Designing a nanobody against a HEPN domain-containing protein

The target was a HEPN domain-containing protein: MREEILLYLDRAKKFRRNAEFNFRNNDYDLAMFHIEMAMQLLIKAKLLHLKGYFEKTYSLRKLLSELEDVEGVNDFMKKYRVVLRNLERAYITSRYYFEEFFEDEVEEAFKALSELEEILWRE

The starting nanobody, numbered sequentially along its chain, was: EVQLVESGGGLVQAGESLRLSCAASGSLSDDAIMGWYRQPPGKQREGVAAITSDGEAYYAESVKGRFAISKANAKNTVYLQMNSLRPEDTAVYYCKVPDALDDYWGQGTQVTVSS

In silico complex, binder last:
């Protein structure tokens, strides 16, 4: 259990690094995709830590709704509602190269990722 | 814990149609995405189509207007209707349920389109 949580957190860091590489190369769709994967793992690791399980879904908003009792999560969901929707879309569409994303969207998504990590793992 | 079984592949002539099915069993989440990938001979796997639990469909540019993905109500089954088939659609077609850690894949079904 504890080792699996640490593995998820380590993989989230690797996905963040991939997103940073994508961003530097103007591959904004891939950056959004990797940010979504990083965020997904941060949330799933927290669910494992607190509840011992998580739903097998890509939906960041569904996963976060299971953490509503964690301080800051509800405010985070309100603040980043559009970012979360766009990350979920990127998870689907970047696998099929359907949708363009812009630099400012990726910058905001990185900001959201950093804030969520602090809310879930640095309290 | 999720099993995916594809069916409906075969040999057809260009211009004809095929319908693929994928049945999912096991502990599939109600909001899981189900989709299709294909691997053409000598090429990497590529995405073809996906459908969300709400019925929103997504397509690769190469198949838009020719392929249609749908899901069966009350079943964990998705269909890929492939119309106006071309020789370049020849591939092994795989059903997939994506996950951040481990994707679930079917065994694949061969589609061969002769000219």
């Amino acid at each position: 259990m504890r080792e699996e949580i640490l593995l998820y957190l380590d993989r989230a860091k690797k996905f963040r690094r991939n997103a940073e590489f994508n961003f530097r190369n103007n591959d904004y769709d891939l950056a959004m995709f990797h940010i979504e994967m990083a965020m997904q793992l941060l949330i799933k690791a927290k669910l494992l830590h607190l509840k011992g399980y998580f739903e097998k879904t890509y939906s960041l908003r569904k996963l976060l709704s299971e953490l509503e009792d964690v301080e800051g999560v509800n405010d985070f969901m309100k603040k980043y509602r559009v970012v979360l929707r766009n990350l979920e879309r990127a998870y689907i569409t970047s696998r099929y190269y359907f949708e363009e994303f812009f630099e400012d969207e990726v910058e905001e998504a990185f900001k959201a990722l950093s804030e969520l990590e602090e809310i879930l793992w640095r309290e | 814990e999720v099993q995916l079984v594809e069916s409906g592949g075969g040999l057809v002539q260009a211009g004809e149609s095929l319908r693929l099915s994928c049945a999912a069993s096991g502990s599939l989440s109600d909001d899981a995405i189900m989709g299709w990938y294909r691997q053409p001979p000598g090429k990497q796997r590529e995405g073809v189509a996906a459908i969300t639990s709400d019925g929103e469909a997504y397509y690769a540019e190469s198949v838009k207007g020719r392929f249609a993905i749908s899901k069966a109500n009350a079943k964990n089954t998705v269909y890929l209707q492939m119309n106006s088939l071309r020789p370049e659609d020849t591939a092994v077609y795989y059903c997939k349920v994506p996950d951040a850690l481990d994707d679930y894949w079917g065994q694949g079904t061969q589609v061969t389109v002769s000219s």

All structures and binding changes here were predicted by computation, not observed in experiments.

The first design made the substitution D31Q in the nanobody's CDR1 loop, and predicted binding stayed about the same. The starting nanobody could not be placed reliably on the target, so Asp31 had no contacts to compare. Gln31 lay against target Glu55, Thr57 and Lys62, with a backbone hydrogen bond to Thr57. These contacts brought no clear gain, and the starting sequence remained the best design so far.

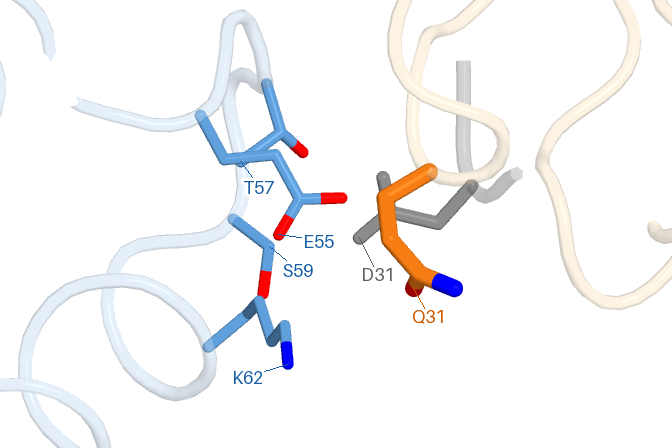
D31Q, with the old side chain in gray, the new one in orange, and target Glu55, Thr57, Ser59 and Lys62 in blue. In every panel, a dashed line is a polar contact in that particular model; the text goes by what most predictions agree on, which may be fewer bonds.

S29D+L101I left predicted binding essentially unchanged too. It added a negative charge to CDR1 and reshaped a hydrophobic side chain in CDR3. The nanobody's placement was uncertain both before and after, so contacts offered no explanation, and neither substitution was kept.

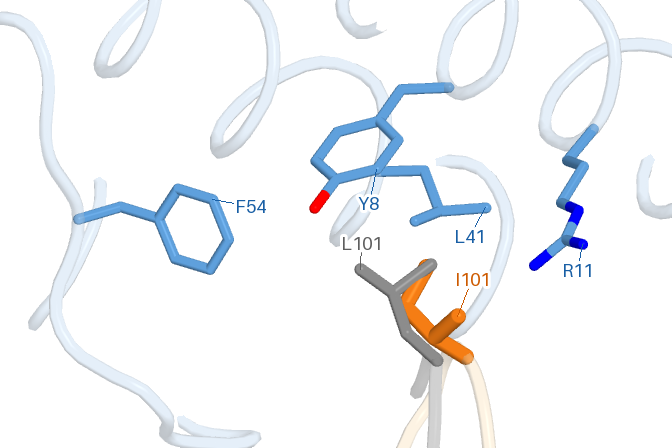
L101I, shown with target Tyr8, Arg11, Leu41 and Phe54.

With D31Y+P98L, predicted binding became stronger. The nanobody now had a defined position, with its Tyr31 resting against target Glu55, Thr57 and Lys62 and hydrogen bonding to Glu55. In CDR3, Leu98 met target Tyr91 and Arg95.

Tyrosine can donate a hydrogen bond to a glutamate that aspartate would repel, while leucine offers a longer hydrophobic side chain and a freer backbone than proline. Either could have helped, but their effects could not be separated. Both were carried forward in the best design so far.

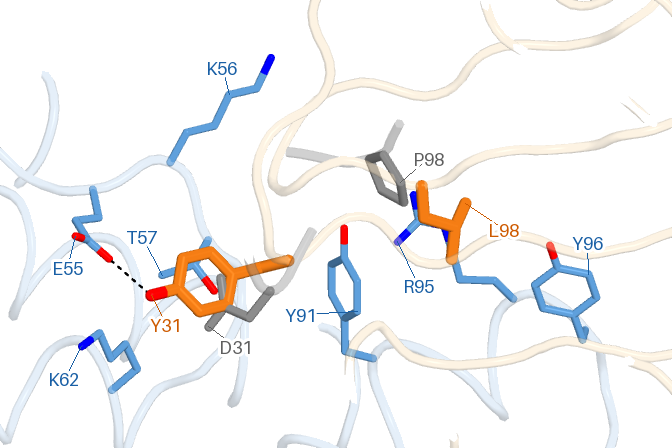
D31Y+P98L among target Glu55, Thr57, Lys62, Tyr91 and Arg95.

Y31D+D99R made predicted binding much weaker, and the complex lost its defined arrangement. Restoring the nanobody's Asp31 removed the ring and its hydrogen bond to target Glu55. In CDR3, Asp99 had formed a salt bridge with target Lys56, which arginine could not replace. Each substitution would bring like charges together in the earlier arrangement, so either may have contributed.

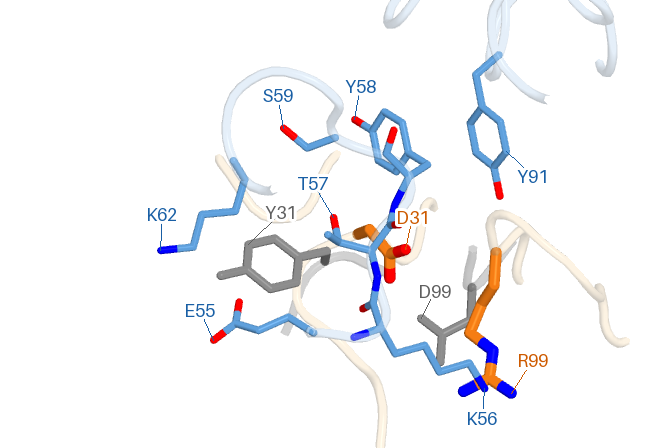
Y31D+D99R laid onto the earlier design's pose, with target Glu55, Lys56, Thr57 and Lys62.

Predicted binding was weaker with D99Q alone. The nanobody's Asp99 had lain against target Lys56 and paired with its charge, whereas the glutamine design had no dependable placement. Glutamine is polar but neutral, which suggested that hydrogen bonding ability was a poor replacement for a negative charge here.

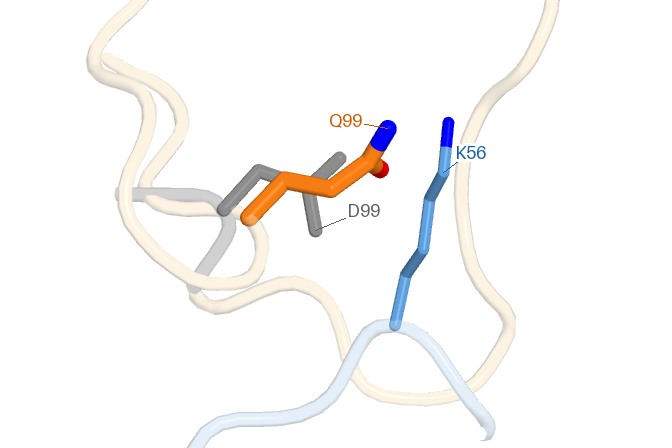
D99Q beside target Lys56.

The next design, L101H+D103G, had much weaker predicted binding and no clear position on the target. In CDR3, Leu101 had touched target Met37, and Asp103 had made a salt bridge with target Arg95. Histidine is a more polar neighbor for methionine, while glycine removes the charge and loosens the backbone. The loss could have come from either change or both.

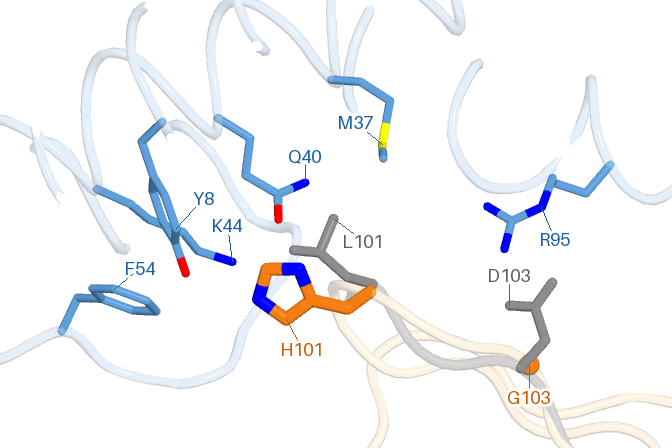
L101H+D103G superimposed on the earlier design's pose, with target Met37, Gln40, Lys44 and Arg95.

I33Y+T52L also gave much weaker predicted binding. Ile33 in CDR1 had nestled against target Tyr58, Tyr91 and Ile92, while Thr52 in CDR2 had only grazed target Tyr58 and Ile92. Both replacements were larger and may have crowded this hydrophobic patch, although the new complex was too uncertain to show it.

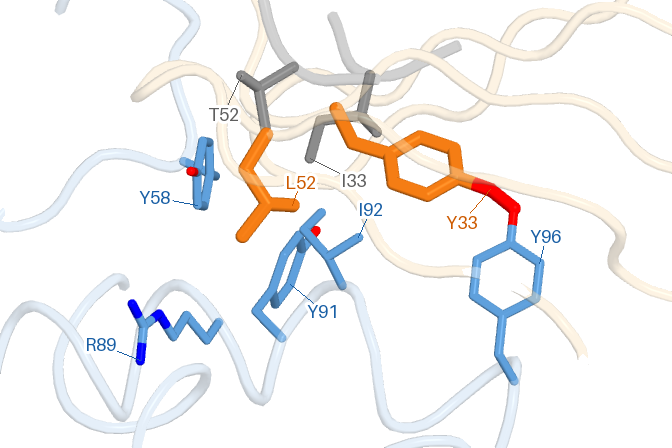
I33Y+T52L with target Tyr58, Arg89, Tyr91, Ile92 and Tyr96.

After A100V in CDR3, predicted binding was much weaker. The nanobody's Ala100 had sat against target Lys56 and Thr57 and made a backbone hydrogen bond to target Tyr91. No reliable contacts could be assigned to valine. Because it branches right next to the backbone, it may have been too bulky to let the loop sit close enough for that bond.

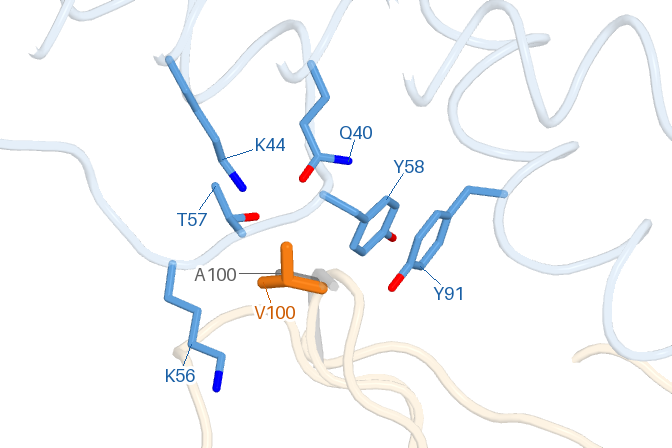
A100V laid onto the earlier design's pose, with target Lys56, Thr57, Tyr58 and Tyr91.

D99P led to weaker predicted binding and left the nanobody's position unresolved. Proline could not reproduce the salt bridge from Asp99 to target Lys56, and it would also constrain the CDR3 backbone. Since glutamine had fared similarly, the missing charge was the simplest shared explanation.

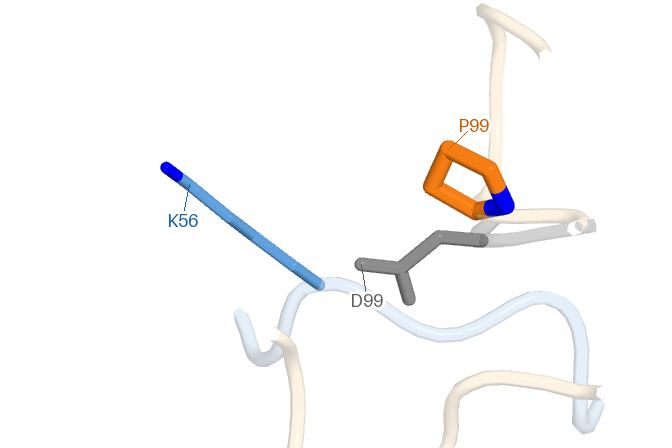
D99P beside target Lys56.

Predicted binding was much weaker for I33L+D103S, again without a trustworthy placement. Leucine kept the size and hydrophobicity of the nanobody's Ile33 but changed the shape that had fitted target Tyr58, Tyr91 and Ile92. Serine removed the charge that had paired with target Arg95. Both designs lacking Asp103 had now fared poorly, hinting that its salt bridge mattered, though each carried another substitution.

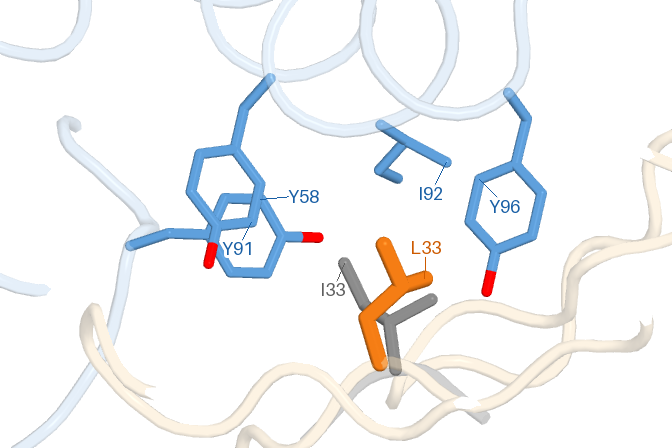
I33L superimposed on the earlier design's pose, with target Tyr58, Tyr91, Ile92 and Tyr96.

A50V, in CDR2, made predicted binding much stronger. Ala50 had reached only target Tyr96, while Val50 touched both Tyr96 and Phe98. Its extra methyl groups probably filled space beside these aromatic rings, burying more hydrophobic surface.

Contacts grew elsewhere as well. The nanobody's Tyr31 gained target Tyr58, its Thr52 settled against target Ile92, and its Leu98 reached target Phe33, suggesting a closer fit across the interface. The best design so far became D31Y+A50V+P98L.

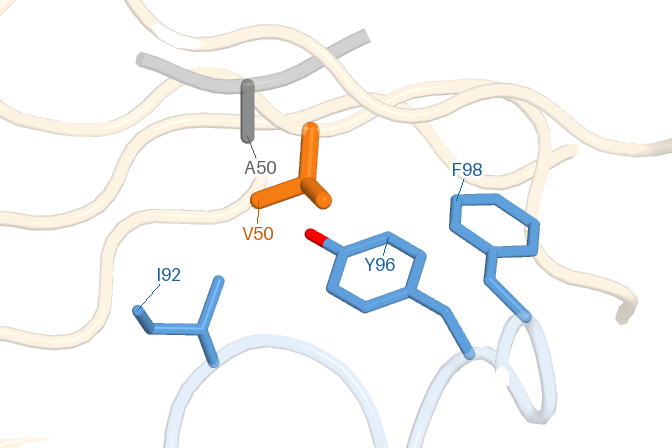
A50V with target Ile92, Tyr96 and Phe98.

On that background, E56R in CDR2 produced much weaker predicted binding. The nanobody's Glu56 had lightly brushed target Arg89, whereas Arg56 made only a glancing contact with target Tyr58. Farther away, the nanobody lost the hydrogen bond from Ser29 to the backbone of target Lys56, along with the contacts from Tyr31 to target Tyr58 and from Ile33 to target Ile92. A positive charge near Arg89 may have been repelled enough to shift the whole nanobody.

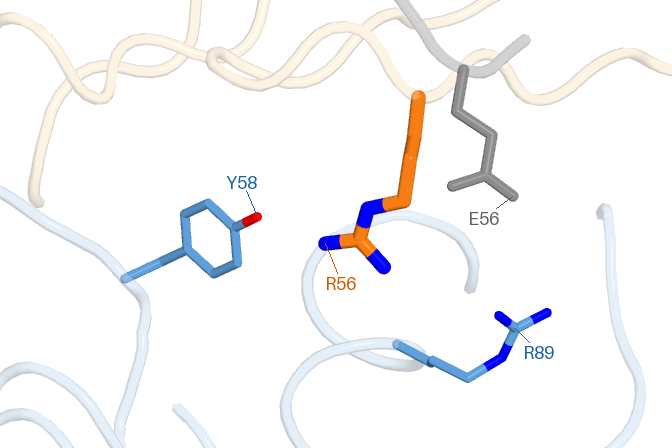
E56R with target Tyr58 and Arg89.

With Y31D+Y58F, predicted binding was much weaker and no clear arrangement emerged. The nanobody's own Tyr58, in CDR2, had hydrogen bonded to target Arg89 and lain across Arg89, Ile92, Thr93 and Phe98. Phenylalanine kept the ring but lacked the hydroxyl for that bond. Asp31 again put an acid where tyrosine had bonded to target Glu55, so the cost of losing the hydroxyl at position 58 could not be judged separately.

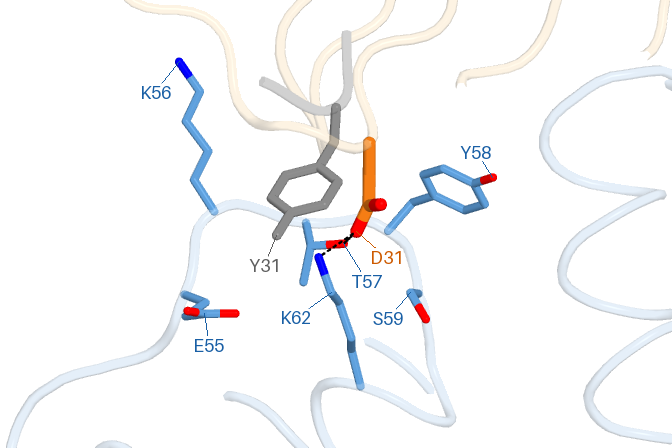
Y31D with target Glu55, Thr57, Tyr58 and Lys62.

Y31F+L101Q likewise resulted in much weaker predicted binding and an uncertain complex. Phenylalanine could not make the hydrogen bond from the nanobody's Tyr31 to target Glu55. Glutamine put a polar amide in place of Leu101, which in the best design so far leaned on target Met37, Gln40 and Leu41. Losing either the hydrogen bond or the hydrophobic contact could have been responsible.

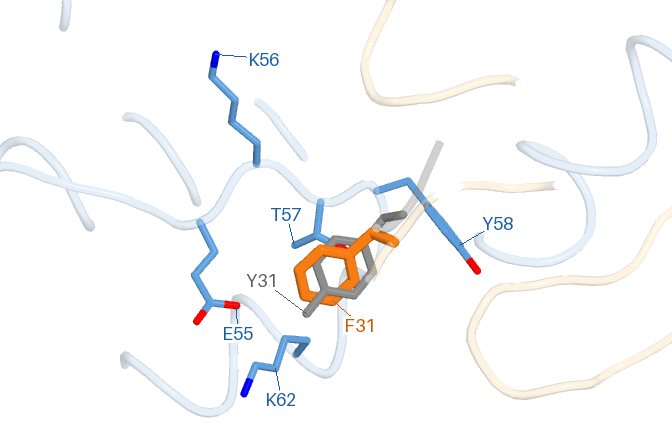
Y31F with target Glu55, Lys56, Thr57, Tyr58 and Lys62.

The single substitution Y58K made predicted binding much weaker. It removed the nanobody ring that had covered target Ile92, Thr93 and Phe98, together with the hydrogen bond to target Arg89. The lysine design could not be positioned with confidence. A flexible, positively charged chain was probably a poor match for a largely hydrophobic surface bordered by arginine.

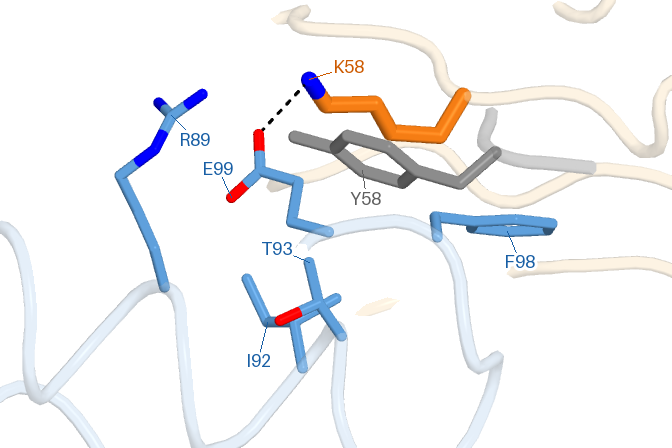
Y58K with target Arg89, Ile92, Thr93, Phe98 and Glu99.

One position along CDR2, Y59H gave stronger predicted binding. Tyrosine and histidine both made only marginal contact with target Phe98, so the contacts did not explain the gain. His59 was carried forward in the best design so far.

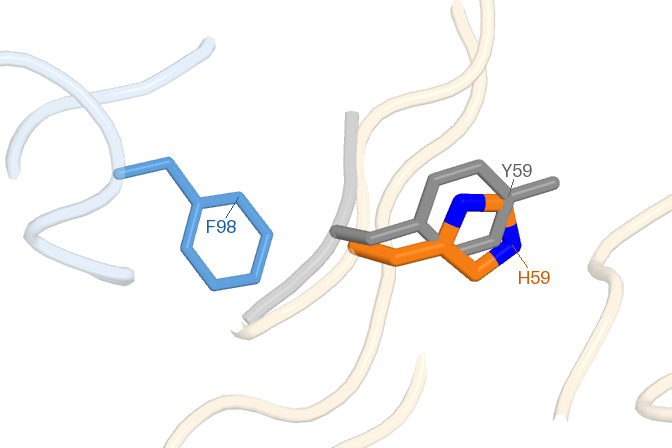
Y59H beside target Phe98.

Predicted binding became much weaker with D99S. The nanobody's Asp99 had still been paired with target Lys56, and the serine design had no settled position. Glutamine, proline and serine differ widely in shape, but all lack a negative charge, which pointed again to the salt bridge.

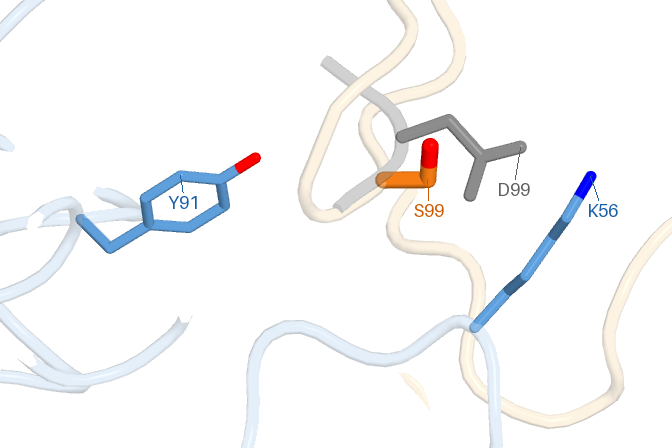
D99S with target Lys56 and Tyr91.

L101R gave much weaker predicted binding, with no reliable contacts for the arginine. The nanobody's Leu101 had rested on a helical surface formed by target Met37, Gln40 and Leu41. A longer, charged side chain would probably be costly to bury against methionine and leucine. Because it was made alone, this substitution gave the clearest evidence that position 101 mattered.

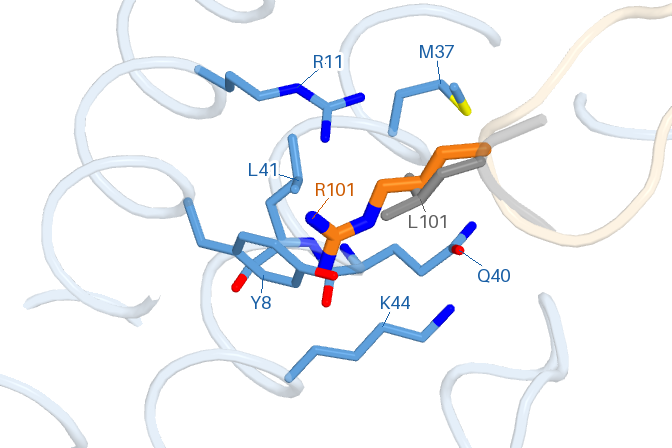
L101R laid onto the earlier design's pose, with target Arg11, Met37, Gln40, Leu41 and Lys44.

The best design overall was D31Y+A50V+Y59H+P98L. Its predicted binding was much stronger than that of the starting nanobody, and its interface was modelled with moderate confidence.

Its sequence was: EVQLVESGGGLVQAGESLRLSCAASGSLSDYAIMGWYRQPPGKQREGVAVITSDGEAYHAESVKGRFAISKANAKNTVYLQMNSLRPEDTAVYYCKVLDALDDYWGQGTQVTVSS

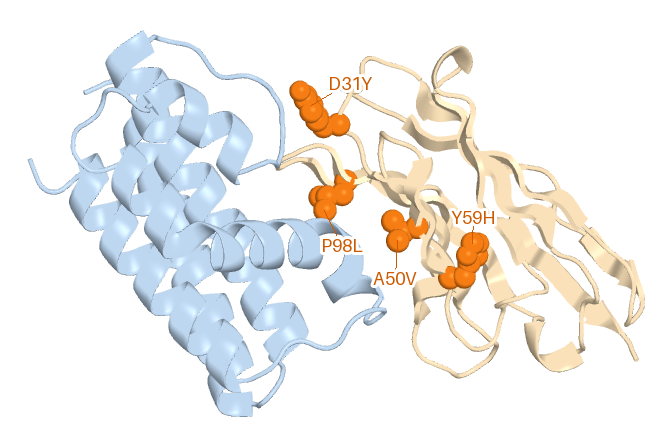
The whole final complex, with the target in pale blue, the nanobody in pale orange, and side chains that differ from the start as orange spheres.

Against this target, the predictions favored closely fitted hydrophobic side chains around target Tyr91, Ile92, Tyr96 and Phe98. The nanobody's Val50 gave the clearest gain there, and its Ile33, Tyr58 and Leu98 covered more of the same surface. Its Leu101 served the patch at target Met37 and Leu41. Nanobody tyrosines at 31 and 58 combined packing with hydrogen bonds to target Glu55 and Arg89, although the gain from Tyr31 was never separated from that of Leu98. His59 was favored for no evident structural reason.

The predictions also favored acids facing the target's positive charges. In the final model, nanobody Asp99 and Asp102 paired with target Lys56, Asp103 with target Arg95, and Glu56 with target Arg89. Single substitutions supported Asp99 and Glu56 most directly. The nanobody changes to avoid, by these predictions, were neutralizing Asp99, placing a positive charge at 56, 58 or 101, and enlarging Ala100. The same alanine-to-valine substitution helped at 50 and hurt at 100, suggesting that extra bulk paid off only where the target left room for it.